# Fitting a nanobody to the Cyn operon transcriptional activator

The surface this nanobody covered on the Cyn operon transcriptional activator of Pannonibacter phragmitetus was largely helical, with adjoining loops and a mix of charged and nonpolar side chains. All structures and binding changes here were computed by a model, not measured.

Target sequence: MLRDMSDTLAFIEVAERGCFTAAAESLRTSKARISKKVQDLEQRLGVQLFHRTTRTIRLTEAGTIYFERCRGLVRLISDAESAVGSARVPVRKCALNSSRGLGVSSL

Starting nanobody: QVQLQESGGGLVQAGGSLRLSCAASEHIPGINATGWFRQAPGKEREFVAAITLLLGRTYYADSVKGRFTISRDNAKRTQYLQMSSLKPEDTAVYYCAAAERLDGDPSRWEYDYWGQGTQVTVSS

Folding the sequences together gives this model.
């Protein structure tokens, strides 16, 4: 499951953007790589998630089901990240966070 | 035939607030974002804000950042533009729009559906 998340994220971004080129730009990768990730996901699931014969890429019925189940996951992650940001740990207050330089300089 | 309907426009004093709404009459297959544009007399239509339908990502023109908030109620197929700290420069007709392909800058997305517009007037 966890090792397949990059393929799922590629699918989600294509669905969000409505085209592979825009999704690739958003994820800072190539159209070919995004296409491969979506293809691998579809092969693993045994279904097509997109109709590719239209001017605009559209979700299939299976694609809609898969996206709706994944949407909650994406929202949950976003909420968790926002909660950590608003946990009110001022960066300047953490001058001991010069260990941030540790992550950059020591590795 | 899909119709986008704006509401909530009106006259307000500078520093005031308004909330615009945009509702779709029915589900629009293939739509991936909705947004707001505005056009003042004698000027070109300009981008104000957008929100994506699936992930809820928001985008704002620099001129409205921090003052305007876009949101969406998925159950009602309705988008909202909360406008605060209004200035006379915000006076315009505000148009709701919907886009299929979200390629590049939100101002240049493929907006195939438009509302009729609602007037917002900010008096000094």
């Amino acid at each position: 499951m966890l090792r397949d998340m990059s393929d799922t994220l590629a699918f989600i971004e294509v669905a969000e953007r409505g085209c592979f080129t825009a999704a690739a730009e958003s994820l800072r990768t190539s159209k070919a790589r995004i296409s491969k990730k979506v293809q691998d996901l579809e092969q693993r699931l045994g279904v097509q998630l997109f109709h590719r014969t239209t001017r605009t890429i559209r979700l299939t019925e299976a694609g809609t089901i898969y996206f709706e189940r994944c949407r909650g996951l994406v929202r949950l992650i976003s909420d968790a990240e926002s909660a950590v940001g608003s946990a009110r740990v001022p960066v300047r207050k953490c001058a001991l966070n010069s260990s941030r330089g540790l992550g950059v300089s020591s590795l | 035939q899909v119709q986008l309907q704006e509401s909530g426009g009106g006259l307000v004093q500078a520093g005031g607030s308004l909330r615009l709404s945009c509702a779709a009459s029915e589900h629009i297959p293939g739509i991936n974002a909705t947004g707001w544009f505005r056009q003042a007399p004698g000027k070109e239509r300009e981008f104000v804000a957008a929100i994506t339908l699936l992930l809820g990502r928001t985008y704002y023109a620099d001129s409205v950042k921090g003052r305007f908030t876009i949101s969406r109620d998925n159950a009602k197929r309705t988008q909202y533009l909360q406008m605060s700290s209004l200035k006379p420069e915000d006076t315009a007709v505000y148009y709701c729009a919907a886009a299929e392909r979200l390629d590049g800058d939100p101002s240049r997305w493929e907006y195939d559906y438009w509302g009729q517009g609602t007037q917002v007037t900010v008096s000094s």

Numbering is sequential along each chain, without an antibody scheme. Each trial altered the nanobody's parent sequence, meaning the best design so far.

## Trial 1

T52Y replaced a CDR2 threonine that hydrogen-bonded to and rested against target E16, while E110Y replaced a CDR3 glutamate lacking steady contact. Seemingly, the variant's predicted affinity was lower than the parent sequence's. No reliable pose emerged. Tyrosine may have crowded E16, though either change could be responsible.

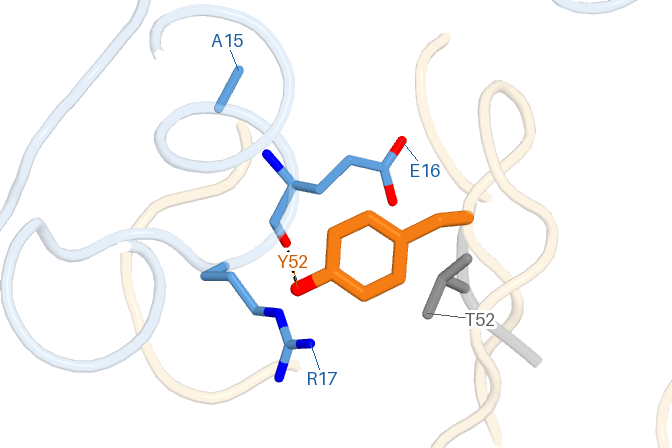
T52Y near target A15, E16 and R17, with the old side chain gray, the new one orange and target residues blue. Each close-up shows one of several predicted models, with close polar atoms joined by dashes; the text goes by what most predictions agree on, which may be fewer bonds.

## Trial 2

R57N removed a CDR2 arginine that formed salt bridges with target E13 and E16, despite lying near positively charged R17. Where this change was made, predicted affinity slipped. The placement became uncertain, probably because short, neutral asparagine could not replace those charge pairs.

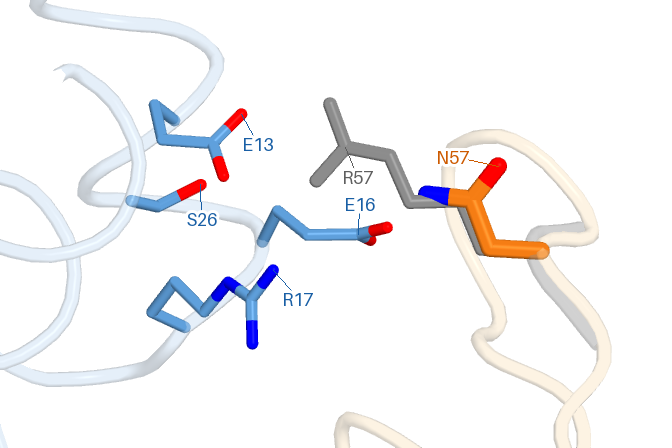
R57N overlaid on the earlier pose, near target E13, E16 and R17.

## Trial 3

N32Y changed a CDR1 residue grazing target A15, E16 and G18. D103Q changed a CDR3 aspartate lying against target A22, near the like-charged E25. Predicted affinity following the pair turned out lower, with no dependable pose. Removing a repulsion should help, so the bulky tyrosine was a plausible but unproven cause.

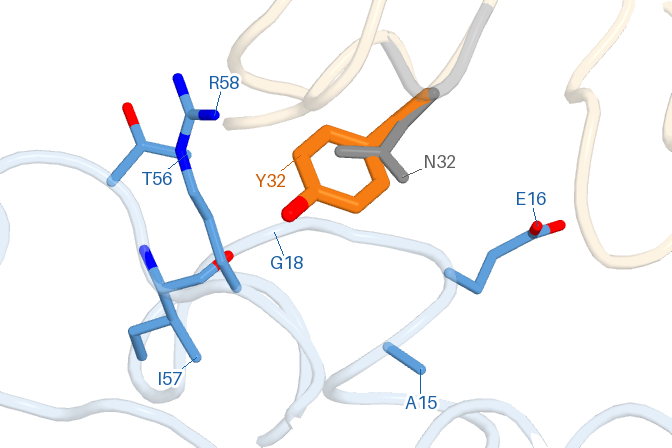
N32Y overlaid on the earlier pose, near target A15, E16 and G18.

## Trial 4

L55I altered a CDR2 leucine nestled against target I12, E16, F67 and V74, its backbone hydrogen-bonded to E16. Y59N altered a CDR2 tyrosine brushing target R17. The model suggested that together they loosened binding, and gave no firm placement. Isoleucine branches nearer the backbone and may have fitted poorly, but its effect was not isolated.

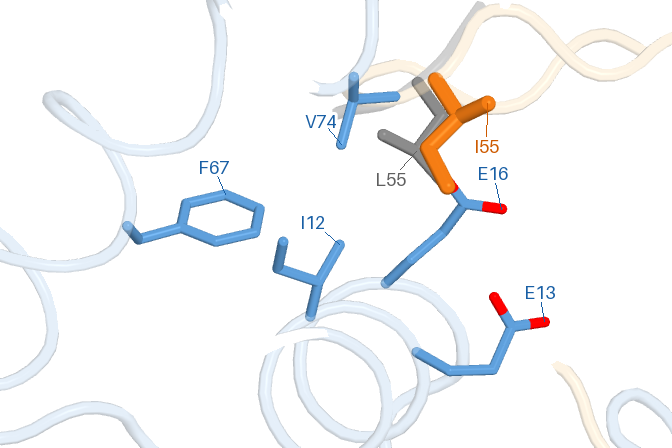
L55I near target I12, E16, F67 and V74.

## Trial 5

D103R reversed the charge of the aspartate beside target A22 and E25. If tested, it should come out ahead of the parent sequence. The arginine lay against both residues and formed a salt bridge with E25, so turning repulsion into attraction likely explained the gain. D103R was carried forward.

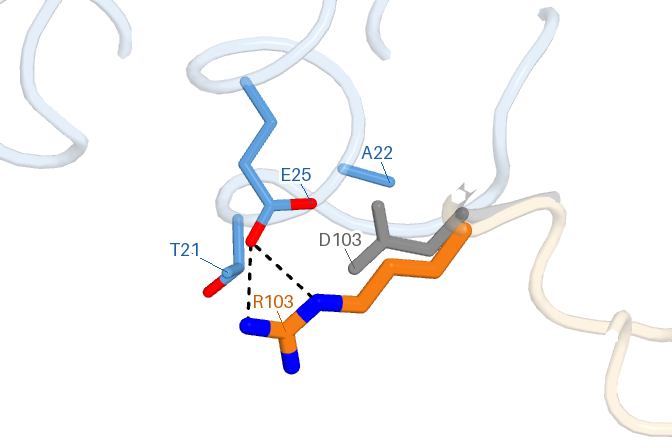
D103R near target T21, A22 and E25, with the old binder overlaid on the new pose.

## Trial 6

L102Q replaced a CDR3 leucine that leaned on target R17 and hydrogen-bonded to it through the backbone. The variant's computed affinity appeared far lower, and its pose was unresolved. Glutamine retains the same backbone groups, suggesting that leucine's nonpolar shape helped hold them in position.

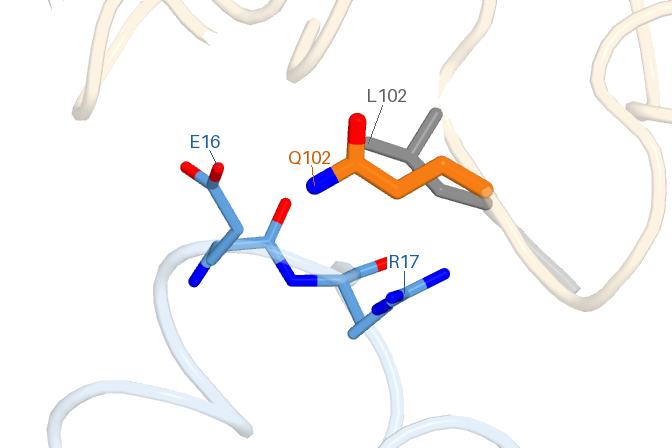
L102Q overlaid on the earlier pose, near target E16 and R17.

## Trial 7

T52V exchanged the hydroxyl of the threonine bonded to target E16 for a methyl group. With this change, predicted affinity fell sharply, leaving no trustworthy pose. Valine is nearly threonine's shape, so the lost hydrogen bond was the likeliest cause.

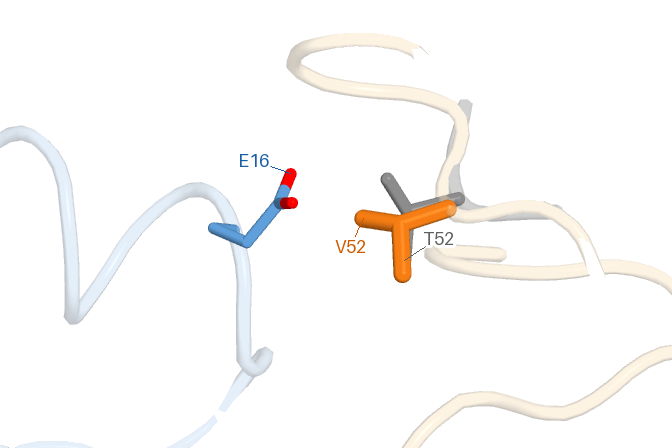
T52V overlaid on the earlier pose, beside target E16.

## Trial 8

N32Q lengthened the asparagine skimming target A15 through G18, and L54F enlarged a CDR2 leucine resting on target A15 and F67. Modeled affinity following these changes came out lower. Without a settled pose, crowding by the rigid ring or the longer amide remained conjecture.

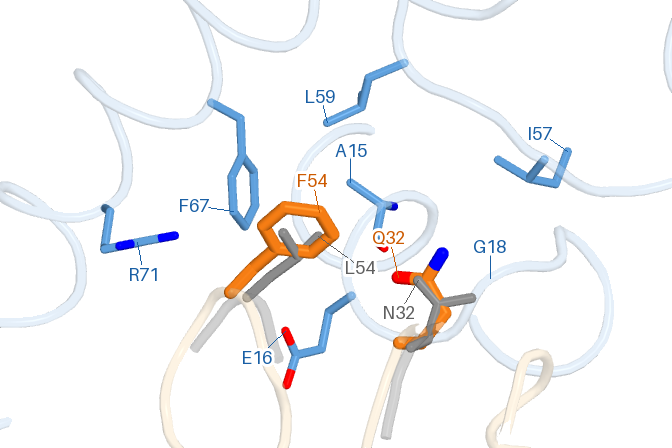
L54F and N32Q near target A15, E16, G18 and F67.

## Trial 9

G104M added a side chain to a CDR3 glycine with no lasting target contact. The model suggested that this weakened binding, and could not place the variant reliably. Contacts did not explain the loss; the loop may have needed glycine's flexibility.

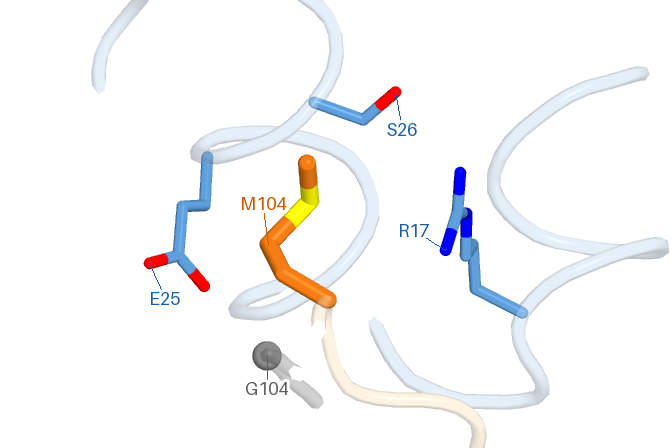
G104M near target R17, E25 and S26.

## Trial 10

L54I rearranged the branching of the leucine against target A15 and F67. If tested, it should fall far behind the parent sequence. No convincing pose was found. Since size and hydrophobicity hardly changed, branching close to the backbone probably suited this site badly.

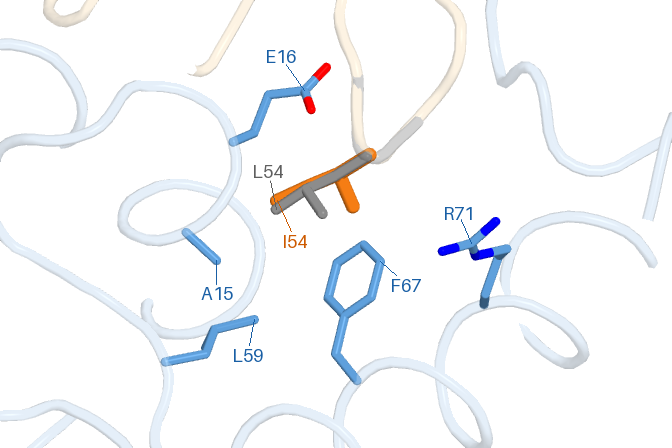
L54I overlaid on the earlier pose, near target A15 and F67.

## Trial 11

T52N replaced the threonine bonded to target E16, and T58Y enlarged a CDR2 threonine without steady contact. Predicted affinity was apparently far below the parent sequence's, with the placement unclear. Asparagine can donate hydrogen bonds but perhaps lacked the geometry needed here; the tyrosine could also have contributed.

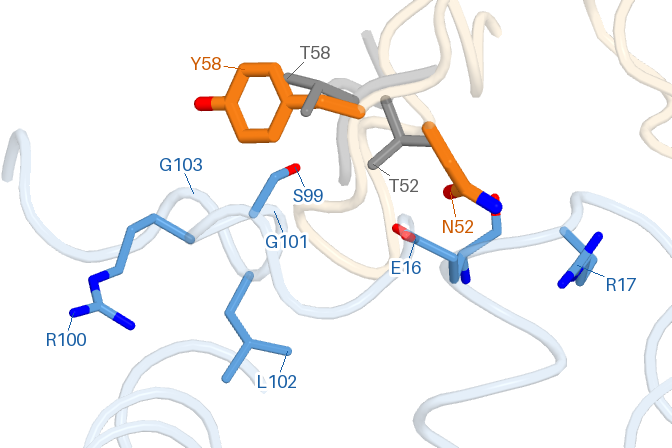
T58Y and T52N overlaid on the earlier pose, near target E16 and R17.

## Trial 12

T58V changed that same noncontacting threonine, while E100H replaced a CDR3 glutamate grazing target R17, G18 and T56. Where both were made, predicted affinity climbed. The pose shifted, but nanobody V58 still made no steady contact and H100 only brushed target R17, so contacts left the gain unexplained. Both were kept.

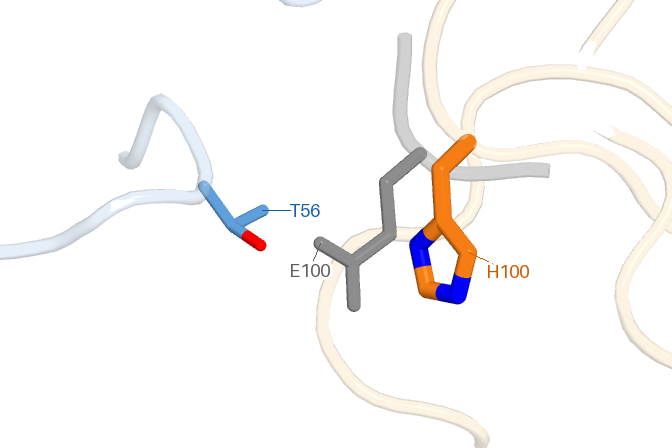
E100H near target T56.

## Trial 13

L55Y replaced the leucine then lying against target I12, E16 and F67, and P106Q replaced a CDR3 proline without persistent contact. Computed affinity following the pair turned out much lower, and no clear pose remained. Tyrosine may have overfilled the patch, or losing proline may have slackened the loop.

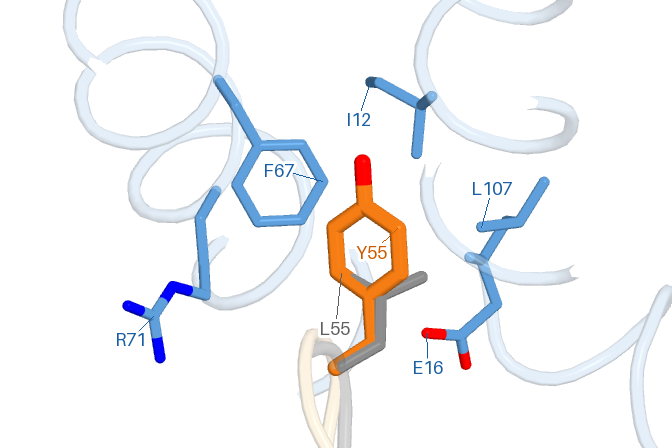
L55Y overlaid on the earlier pose, near target I12, E16 and F67.

## Trial 14

Y59E changed the tyrosine brushing target R17, and D105Q neutralized a CDR3 aspartate with no steady target partner. The model suggested that these greatly loosened binding, and left the pose in doubt. Such sparse contacts could not explain the loss; either residue might have supported the nanobody's own loops.

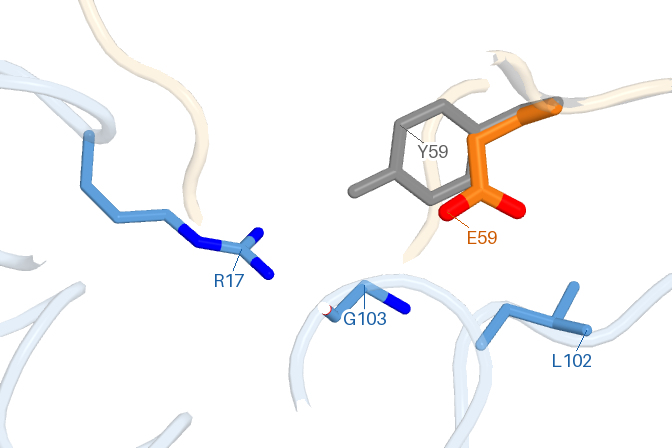
Y59E overlaid on the earlier pose, near target R17, L102 and G103.

## Trial 15

G30E replaced a CDR1 glycine grazing target T56. L54R replaced the leucine on target A15 and F67, whose backbone hydrogen-bonded to target R71. If tested, this variant should outperform the parent sequence.

Nanobody E30 lay against target R58 and formed a salt bridge with it. R54 kept leucine's contacts, reached target L59 and hydrogen-bonded to the backbone of A15. Elsewhere, nanobody R103 gained contact with target T21, while L55 lost target I12. Arginine's flexible stem probably preserved nonpolar packing while its tip added a polar bond, but neither change could be credited alone. Both were carried forward.

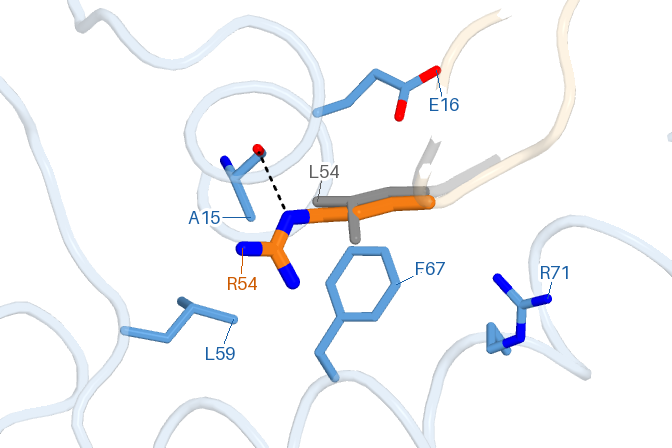
L54R near target A15, L59, F67 and R71.

## Trial 16

R57Q removed the arginine paired with target E13 and E16, and L102Q again replaced the leucine on target R17. Predicted affinity seemed far lower, with no secure placement. L102Q had been very costly alone, so any further harm from losing the salt bridges could not be separated out.

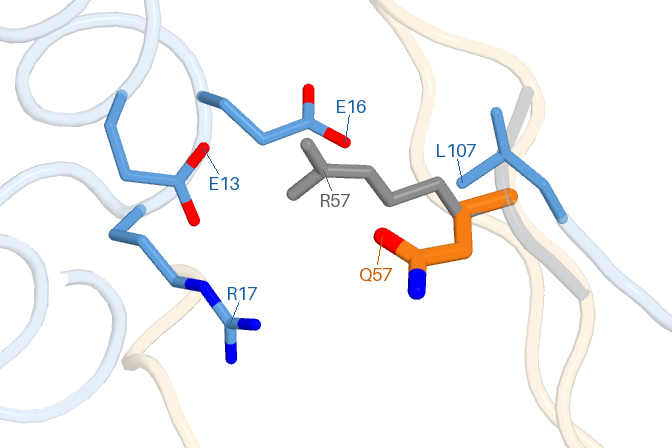
R57Q overlaid on the earlier pose, near target E13, E16 and R17.

## Trial 17

T52K replaced the threonine bonded to target E16, while L102F replaced the leucine against target R17. With both made, modeled affinity dropped steeply and the pose was indeterminate. Lysine complements glutamate's charge but may have been too long, and phenylalanine may have been too bulky.

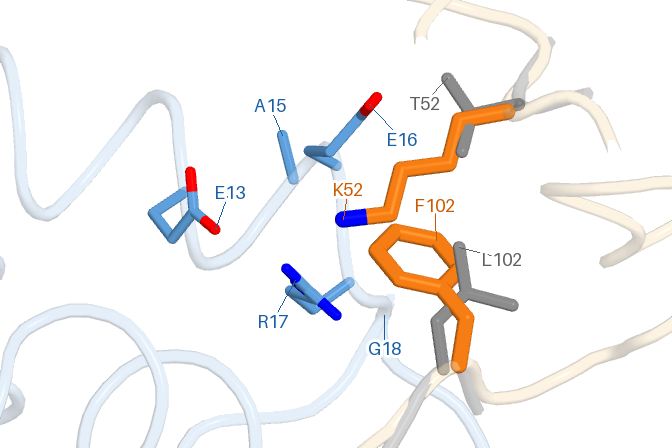
L102F and T52K overlaid on the earlier pose, near target E16 and R17.

## Trial 18

R54L restored leucine in place of the arginine contacting target A15, L59, F67 and R71, and L102F again replaced the leucine on target R17. Predicted affinity following these changes turned out far lower, without a credible pose. Leucine had served at position 54 before, casting suspicion on L102F, though losing arginine's extra contacts may also have mattered.

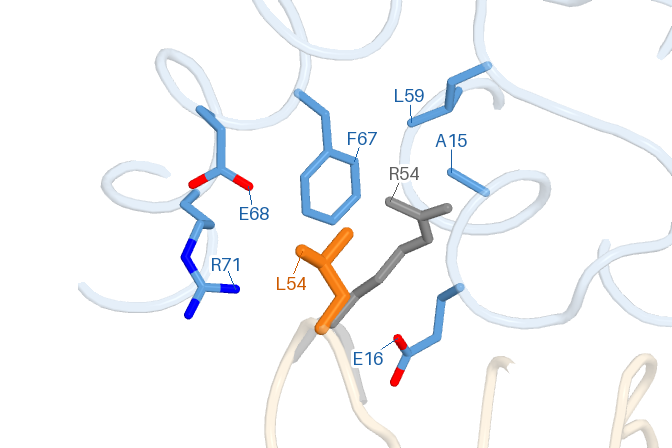
R54L overlaid on the earlier pose, near target A15, L59, F67 and R71.

## The resulting design

The best design came from trial 15 and carried G30E, L54R, T58V, E100H and D103R. It was predicted to bind far better than the starting nanobody, with moderate confidence in the interface.

Final nanobody: QVQLQESGGGLVQAGGSLRLSCAASEHIPEINATGWFRQAPGKEREFVAAITLRLGRVYYADSVKGRFTISRDNAKRTQYLQMSSLKPEDTAVYYCAAAHRLRGDPSRWEYDYWGQGTQVTVSS

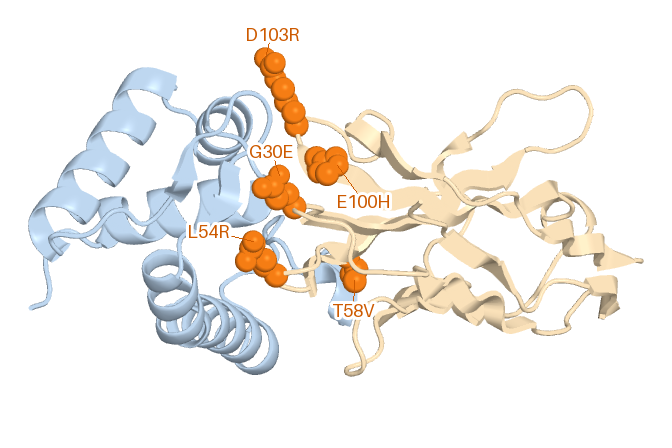
The final complex, with the target pale blue, the binder pale orange and changed side chains as orange spheres.

## What this target wants

The predictions favored a CDR2 fitted around target E16: threonine's small hydroxyl-bearing side chain at nanobody position 52, arginine at 57 to pair with target E13 and E16, and leucine at 55 against target F67 and V74. Position 54 accepted leucine or arginine, with arginine favored alongside a glutamate at 30 facing target R58.

In CDR3, they favored leucine at 102 against target R17 and a positive side chain at 103 facing target E25. Nanobody R101, never varied, also touched target C19 and hydrogen-bonded to the backbone of target R55.

The predictions argued against losing the hydroxyl at nanobody position 52 or the charge at 57, and against isoleucine at 54, glutamine at 102 or methionine at 104. Every variant introducing tyrosine or phenylalanine also fared worse, although each carried another change.